# Editing a nanobody against a Staphylococcus aureus acetyltransferase

The surface this nanobody covered was a stretch of β-sheet with exposed hydrophobic side chains, bordered by two loops. It belonged to the target, a GNAT family acetyltransferase from Staphylococcus aureus. All structures and binding effects here were predicted by computation, and none was measured at the bench.

Target sequence: MENIEHNYLNNGGQFWLAINNHQNIVGTIGLIRLDNNMSALKKMFVDKGYRNLKIGKKLLDKVIMTCKEQNIDGIYLGTIDKFISAQYFYSNNGFREIKRGDLPSSFPKLDVDNRFYYRNLKD

Starting nanobody: QVQLQESGGGLVQAGGSLRLSCTTSGFISEGDTISWFRQAPGEEREFVGAIIPLLDYTDYADSVKGRFTISRDNAKNTFYLQMNSLKTEDTAVYYCAKAPRMTLSRRAEDWDYWGQGTQVTVSS

Numbering is sequential along each chain and follows no antibody scheme. At the start, the nanobody's CDR2 lay over target residues F15, L17 and T28 in the sheet and reached K43 in one loop. CDR3 ran along the other target loop, from Q23 to I25. Each step made one edit to the parent sequence, meaning the best nanobody up to that point.

## Step 1: S105->R

If tested, S105->R would be expected to come out about level with the parent sequence. This CDR3 serine only grazed target H22 and Q23. Arginine settled against Q23, but the nanobody's T103 lost its hydrogen bond to the Q23 backbone and its packing against target N24. Gain and loss may have cancelled, and serine stayed.

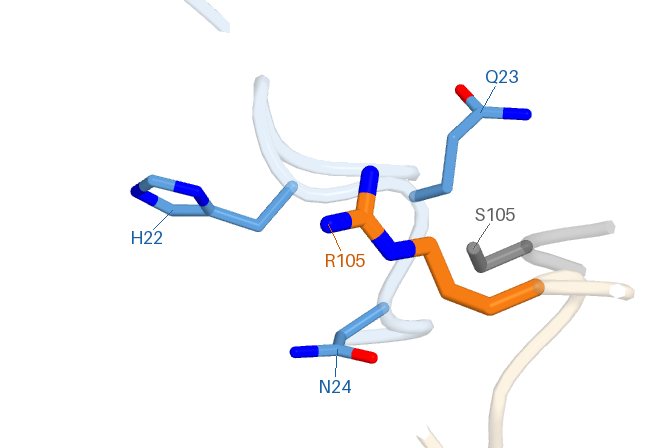
S105->R near target H22, Q23 and N24, with the old side chain gray, the new one orange and target residues blue. Each close-up shows one of several predicted models, with close polar atoms joined by dashes; some don't hold up in repeat predictions, and the text doesn't count them.

## Step 2: R101->D

Against the parent sequence, the R101->D variant lost heavily on predicted affinity. The CDR3 arginine had hydrogen-bonded to target N24, whereas the variant could not be placed reliably on the target. Aspartate is much shorter and reverses the charge, so either lost reach or unfavorable electrostatics could have been responsible. The edit was dropped.

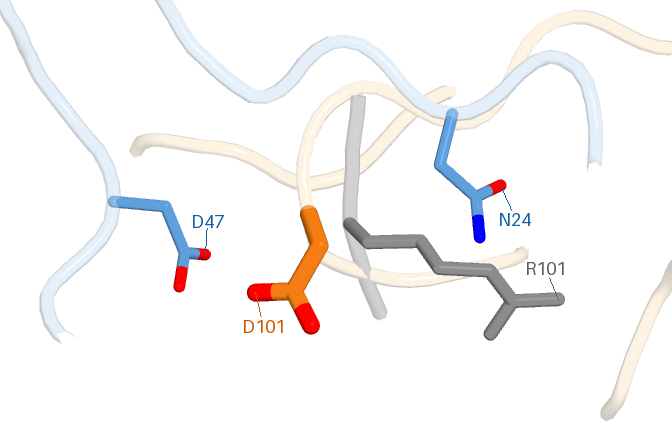
R101->D laid onto the parent's pose, with target N24 and D47.

## Step 3: M102->F

If I had to sum up the prediction for M102->F, it would be much worse. Methionine lay against target I25 and F45, while its backbone hydrogen-bonded to that of I25. Phenylalanine gave no dependable pose and was rejected. It is also hydrophobic, so I suspect its rigid ring could not fit where the flexible chain had.

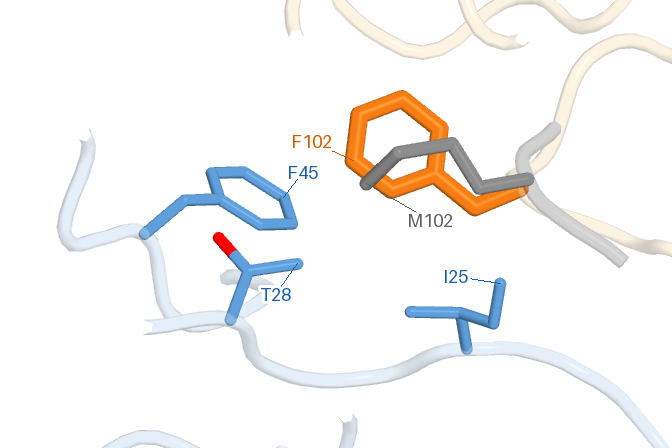
M102->F with target I25, T28 and F45.

## Step 4: L104->F

The model said L104->F weakened the interface. This CDR3 leucine rested on target I19 and I25 and made a main-chain hydrogen bond with the Q23 backbone. With phenylalanine the binding geometry became uncertain, perhaps because the larger side chain crowded that backbone pairing. Leucine was kept.

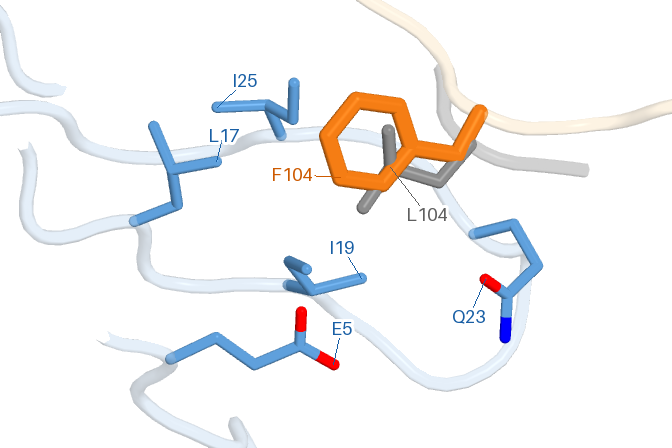
L104->F among target E5, L17, I19, Q23 and I25.

## Step 5: D56->N

In a test, D56->N would be expected to finish roughly even with the parent sequence. The CDR2 aspartate brushed target N10, and asparagine brushed L9 instead. With so little contact either way, the charge seemed to matter little, and the edit was not taken forward.

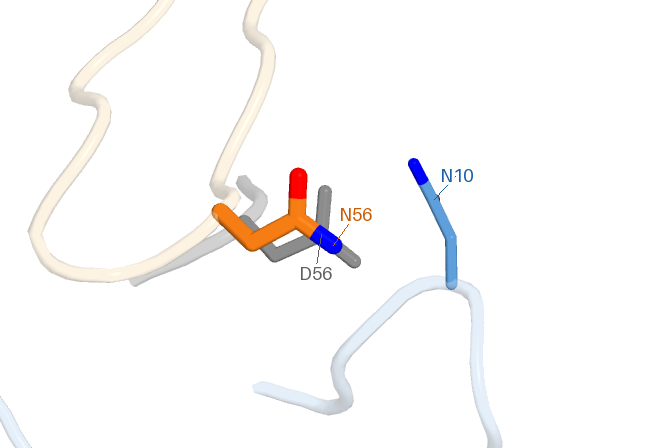
D56->N beside target N10.

## Step 6: T103->A

The T103->A variant fell far behind the parent sequence on computed affinity. Threonine had sat against target N24 and hydrogen-bonded both to it and to the Q23 backbone. The alanine variant found no convincing pose and was discarded. Alanine lacks the hydroxyl and a methyl group, which probably cost CDR3 its hold on this polar part of the target loop.

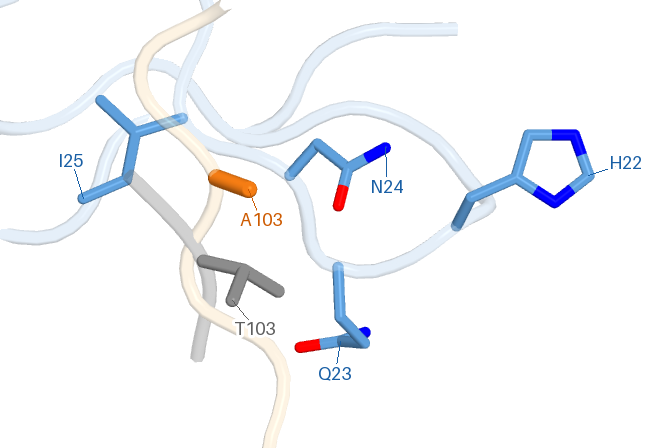
T103->A with target H22, Q23, N24 and I25.

## Step 7: M102->I

My short verdict on M102->I, as modelled, was far worse. Methionine's contacts with target I25 and F45 gave way to a complex with no trustworthy arrangement. Isoleucine is shorter and branches next to the backbone. Taken with phenylalanine, this suggested that the site needed methionine's slender shape as well as its hydrophobicity, and methionine remained.

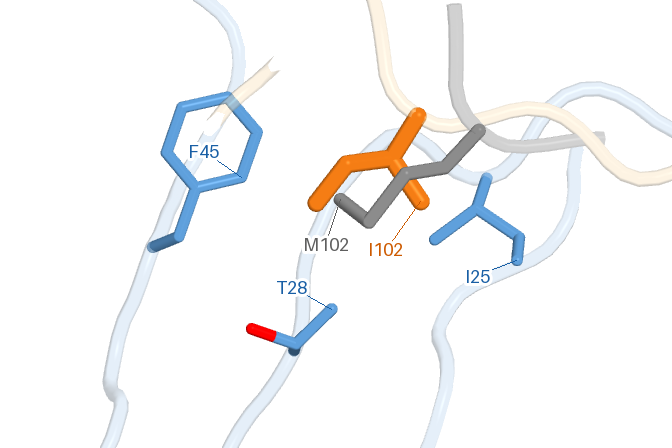
M102->I with target I25, T28 and F45.

## Step 8: L54->I

According to the model, L54->I left the interface about as strong as before. Leucine and isoleucine both hydrogen-bonded to target K43 through their own backbone. A main-chain bond can survive a change of side chain, which likely explained the tolerance at this CDR2 position. The parent sequence stood.

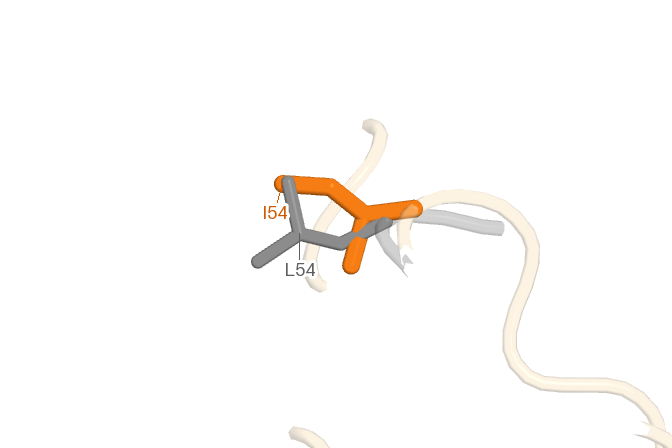
L54->I, with no target residue close enough to be drawn.

## Step 9: D110->N

Were D110->N tested, the prediction was that it would roughly match the parent sequence. This CDR3 aspartate had no persistent contact with the target, and asparagine only just reached target H22. Removing a charge at the fringe apparently bought nothing, so aspartate stayed.

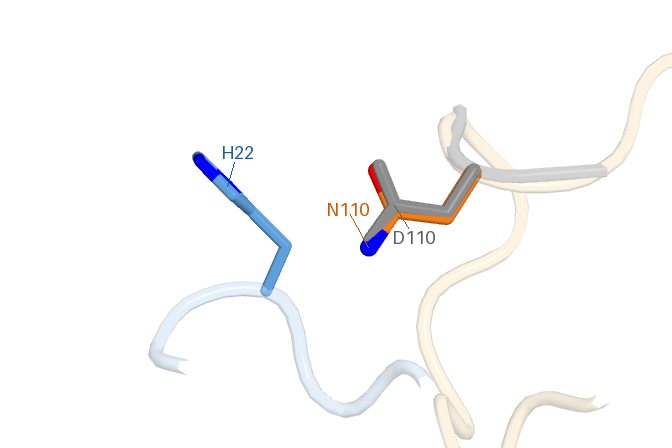
D110->N near target H22.

## Step 10: I52->W

Against the parent sequence, the I52->W variant essentially tied on predicted affinity. Both side chains merely skimmed target I25. Elsewhere in CDR2, L54 gained packing against target F45 and Y57 against target L9, while in CDR3, T103 stopped packing against target N24. The extra bulk seemed to redistribute contact without net benefit, and it was not kept.

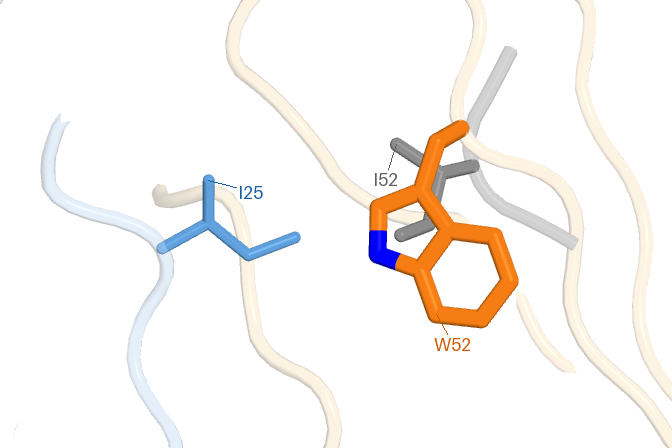
I52->W beside target I25.

## Step 11: T103->L

In a word, the prediction for T103->L was worse. Leucine has no hydroxyl to reproduce threonine's hydrogen bonds to target Q23 and N24, and the variant had no well-defined pose. Since both a smaller and a larger nonpolar residue had done poorly, the hydroxyl looked like the important feature. Threonine was retained.

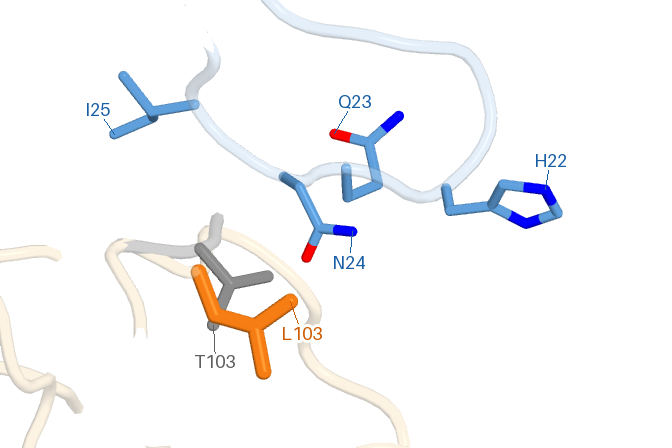
T103->L with target H22, Q23, N24 and I25.

## Step 12: L55->E

The model had L55->E weakening the interface severely. The CDR2 leucine had lain on target L17 and T28 in the sheet, and with glutamate no reliable complex emerged. Burying a carboxylate on a largely nonpolar surface means stripping away its water with little in return, which was the likely penalty. The edit was set aside.

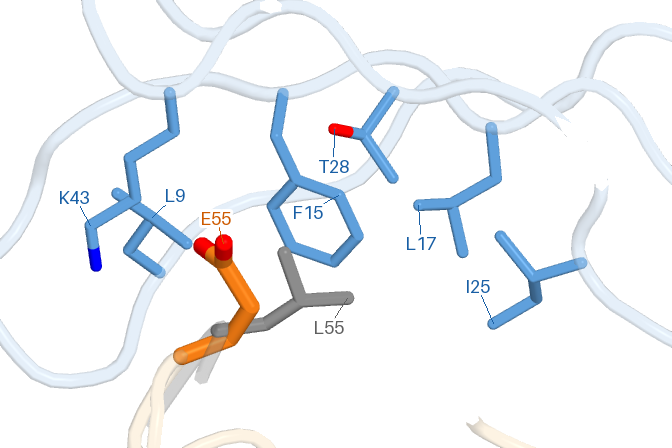
L55->E laid onto the parent's pose, with target L9, F15, L17, I25, T28 and K43.

## Step 13: P53->L

If tested, P53->L would be expected to come out ahead of the parent sequence. Neither residue made steady contact with the target, so direct contacts did not explain the gain. Replacing proline may have let the CDR2 backbone settle differently. The variant became the new parent sequence.

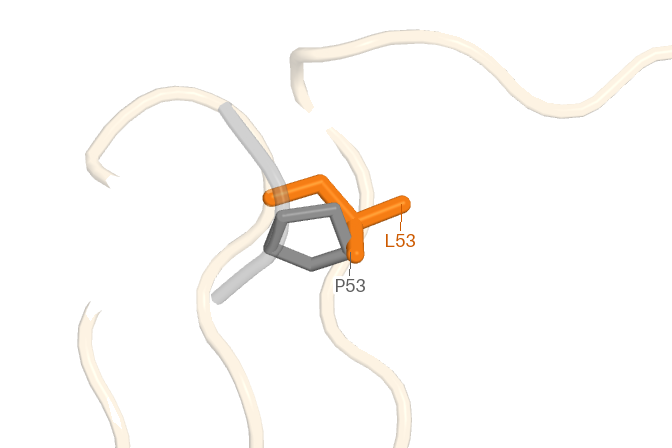
P53->L, with no target residue near enough to be drawn.

## Step 14: R101->Q

The R101->Q variant about drew with the new parent sequence on modelled affinity. In this background arginine made only glancing contact with target N24, as did glutamine. A positive charge therefore seemed dispensable, and the earlier aspartate result may have reflected its negative charge or short reach, though the backgrounds differed. Arginine stayed.

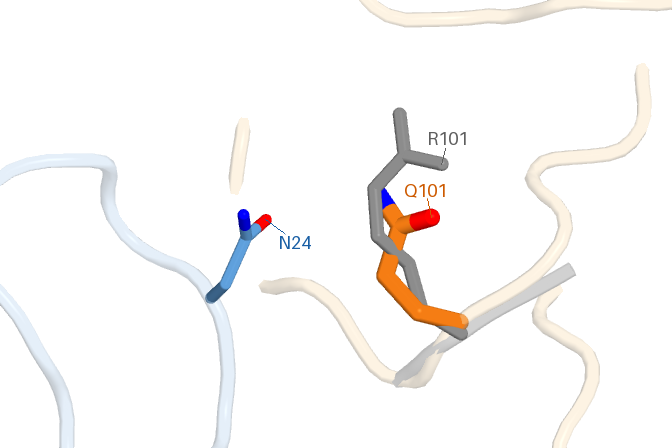
R101->Q beside target N24.

## Step 15: M102->I

Summed up briefly, M102->I on the parent sequence carrying L53 was again predicted to be far worse. Methionine now touched target T28 as well as I25 and F45, and kept its backbone pairing with I25. Isoleucine once more left the pose unresolved and was rejected, so the preference for methionine had survived the change in CDR2.

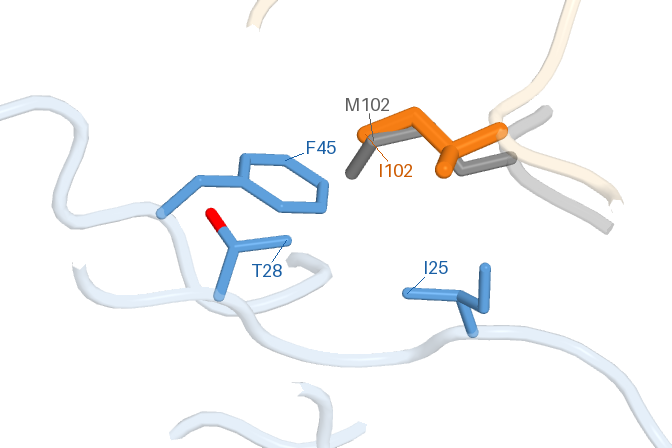
M102->I with target I25, T28 and F45.

## Step 16: L54->Y

The model said L54->Y strengthened the interface. In the current parent sequence, leucine leaned on target K43 without its earlier backbone hydrogen bond. Tyrosine kept that packing, regained the bond and reached target F45. An aromatic ring plausibly suited a site formed by a phenyl ring and the aliphatic part of a lysine. The edit was carried forward alongside L53.

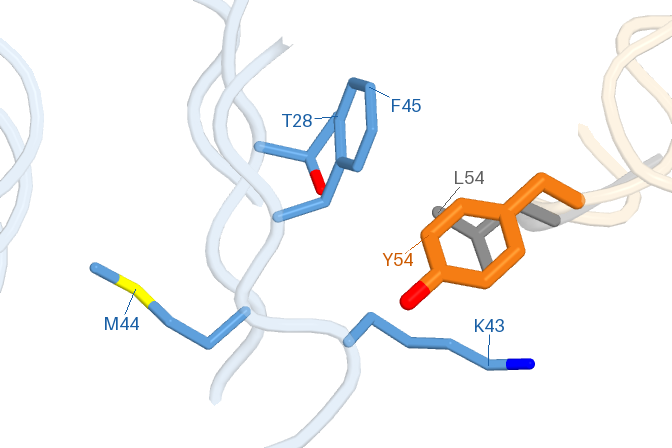
L54->Y with target T28, K43, M44 and F45.

## Step 17: Y54->W

Put to a test, Y54->W would be expected to beat the parent sequence. Tryptophan preserved tyrosine's packing against target K43 and F45 and the bond from its own backbone to K43. It added packing against target T28, plus hydrogen bonds to T28 and the K43 backbone. The broader indole, with its NH donor, probably matched this partly polar site more fully, and it was kept.

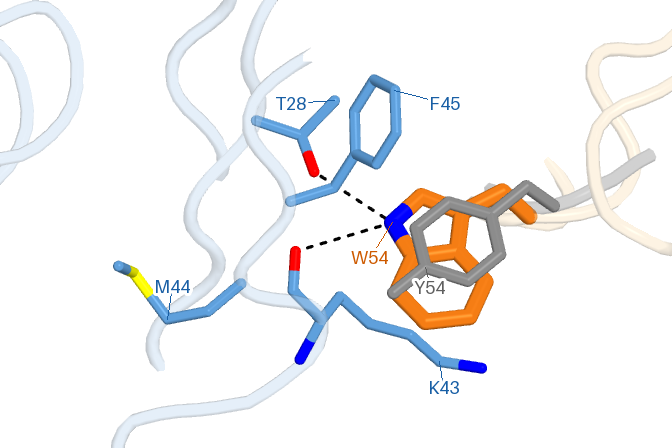
Y54->W with target T28, K43, M44 and F45.

## The final design

The best design carried P53->L and L54->W, the latter reached by way of tyrosine. It was predicted to bind far better than the starting nanobody, and its interface was modelled with confidence.

Final sequence: QVQLQESGGGLVQAGGSLRLSCTTSGFISEGDTISWFRQAPGEEREFVGAIILWLDYTDYADSVKGRFTISRDNAKNTFYLQMNSLKTEDTAVYYCAKAPRMTLSRRAEDWDYWGQGTQVTVSS

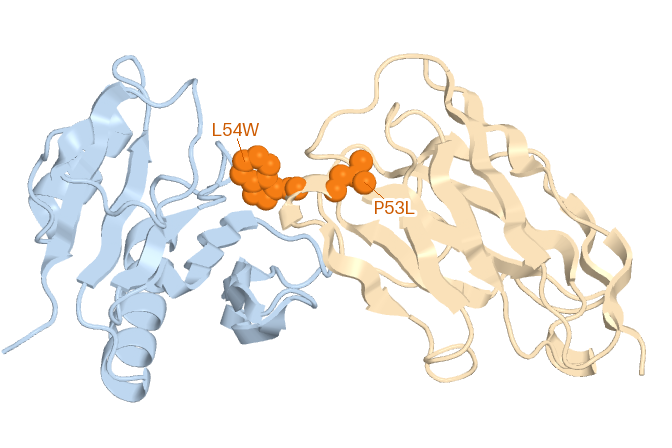
The whole final complex, with the target pale blue, the nanobody pale orange and the side chains that differ from the start as orange spheres.

## What this target wants from a binder

The predictions favored a CDR3 whose backbone paired with target Q23 and I25. They preferred flexible methionine at binder position 102, against target I25, T28 and F45. Position 103 did best with threonine, whose hydroxyl could engage target Q23 and N24, and position 104 with leucine, against target I19 and I25.

In CDR2, they favored a large aromatic at 54, best of all tryptophan, against target T28, K43 and F45, and leucine over proline at 53 despite its lack of steady contact. The binder's L55 and Y57 completed the cover of the sheet around target L9, F15 and T28, although Y57 was never varied.

The predictions argued against acidic residues at binder positions 55 and 101, a ring or β-branch at 102, loss of the hydroxyl at 103, and aromatic bulk at 104. The edits tried at the peripheral positions 52, 56, 105 and 110 made little difference. Added bulk was favored most clearly at 54, where it extended the packing and preserved the CDR3 contacts at 102 to 104.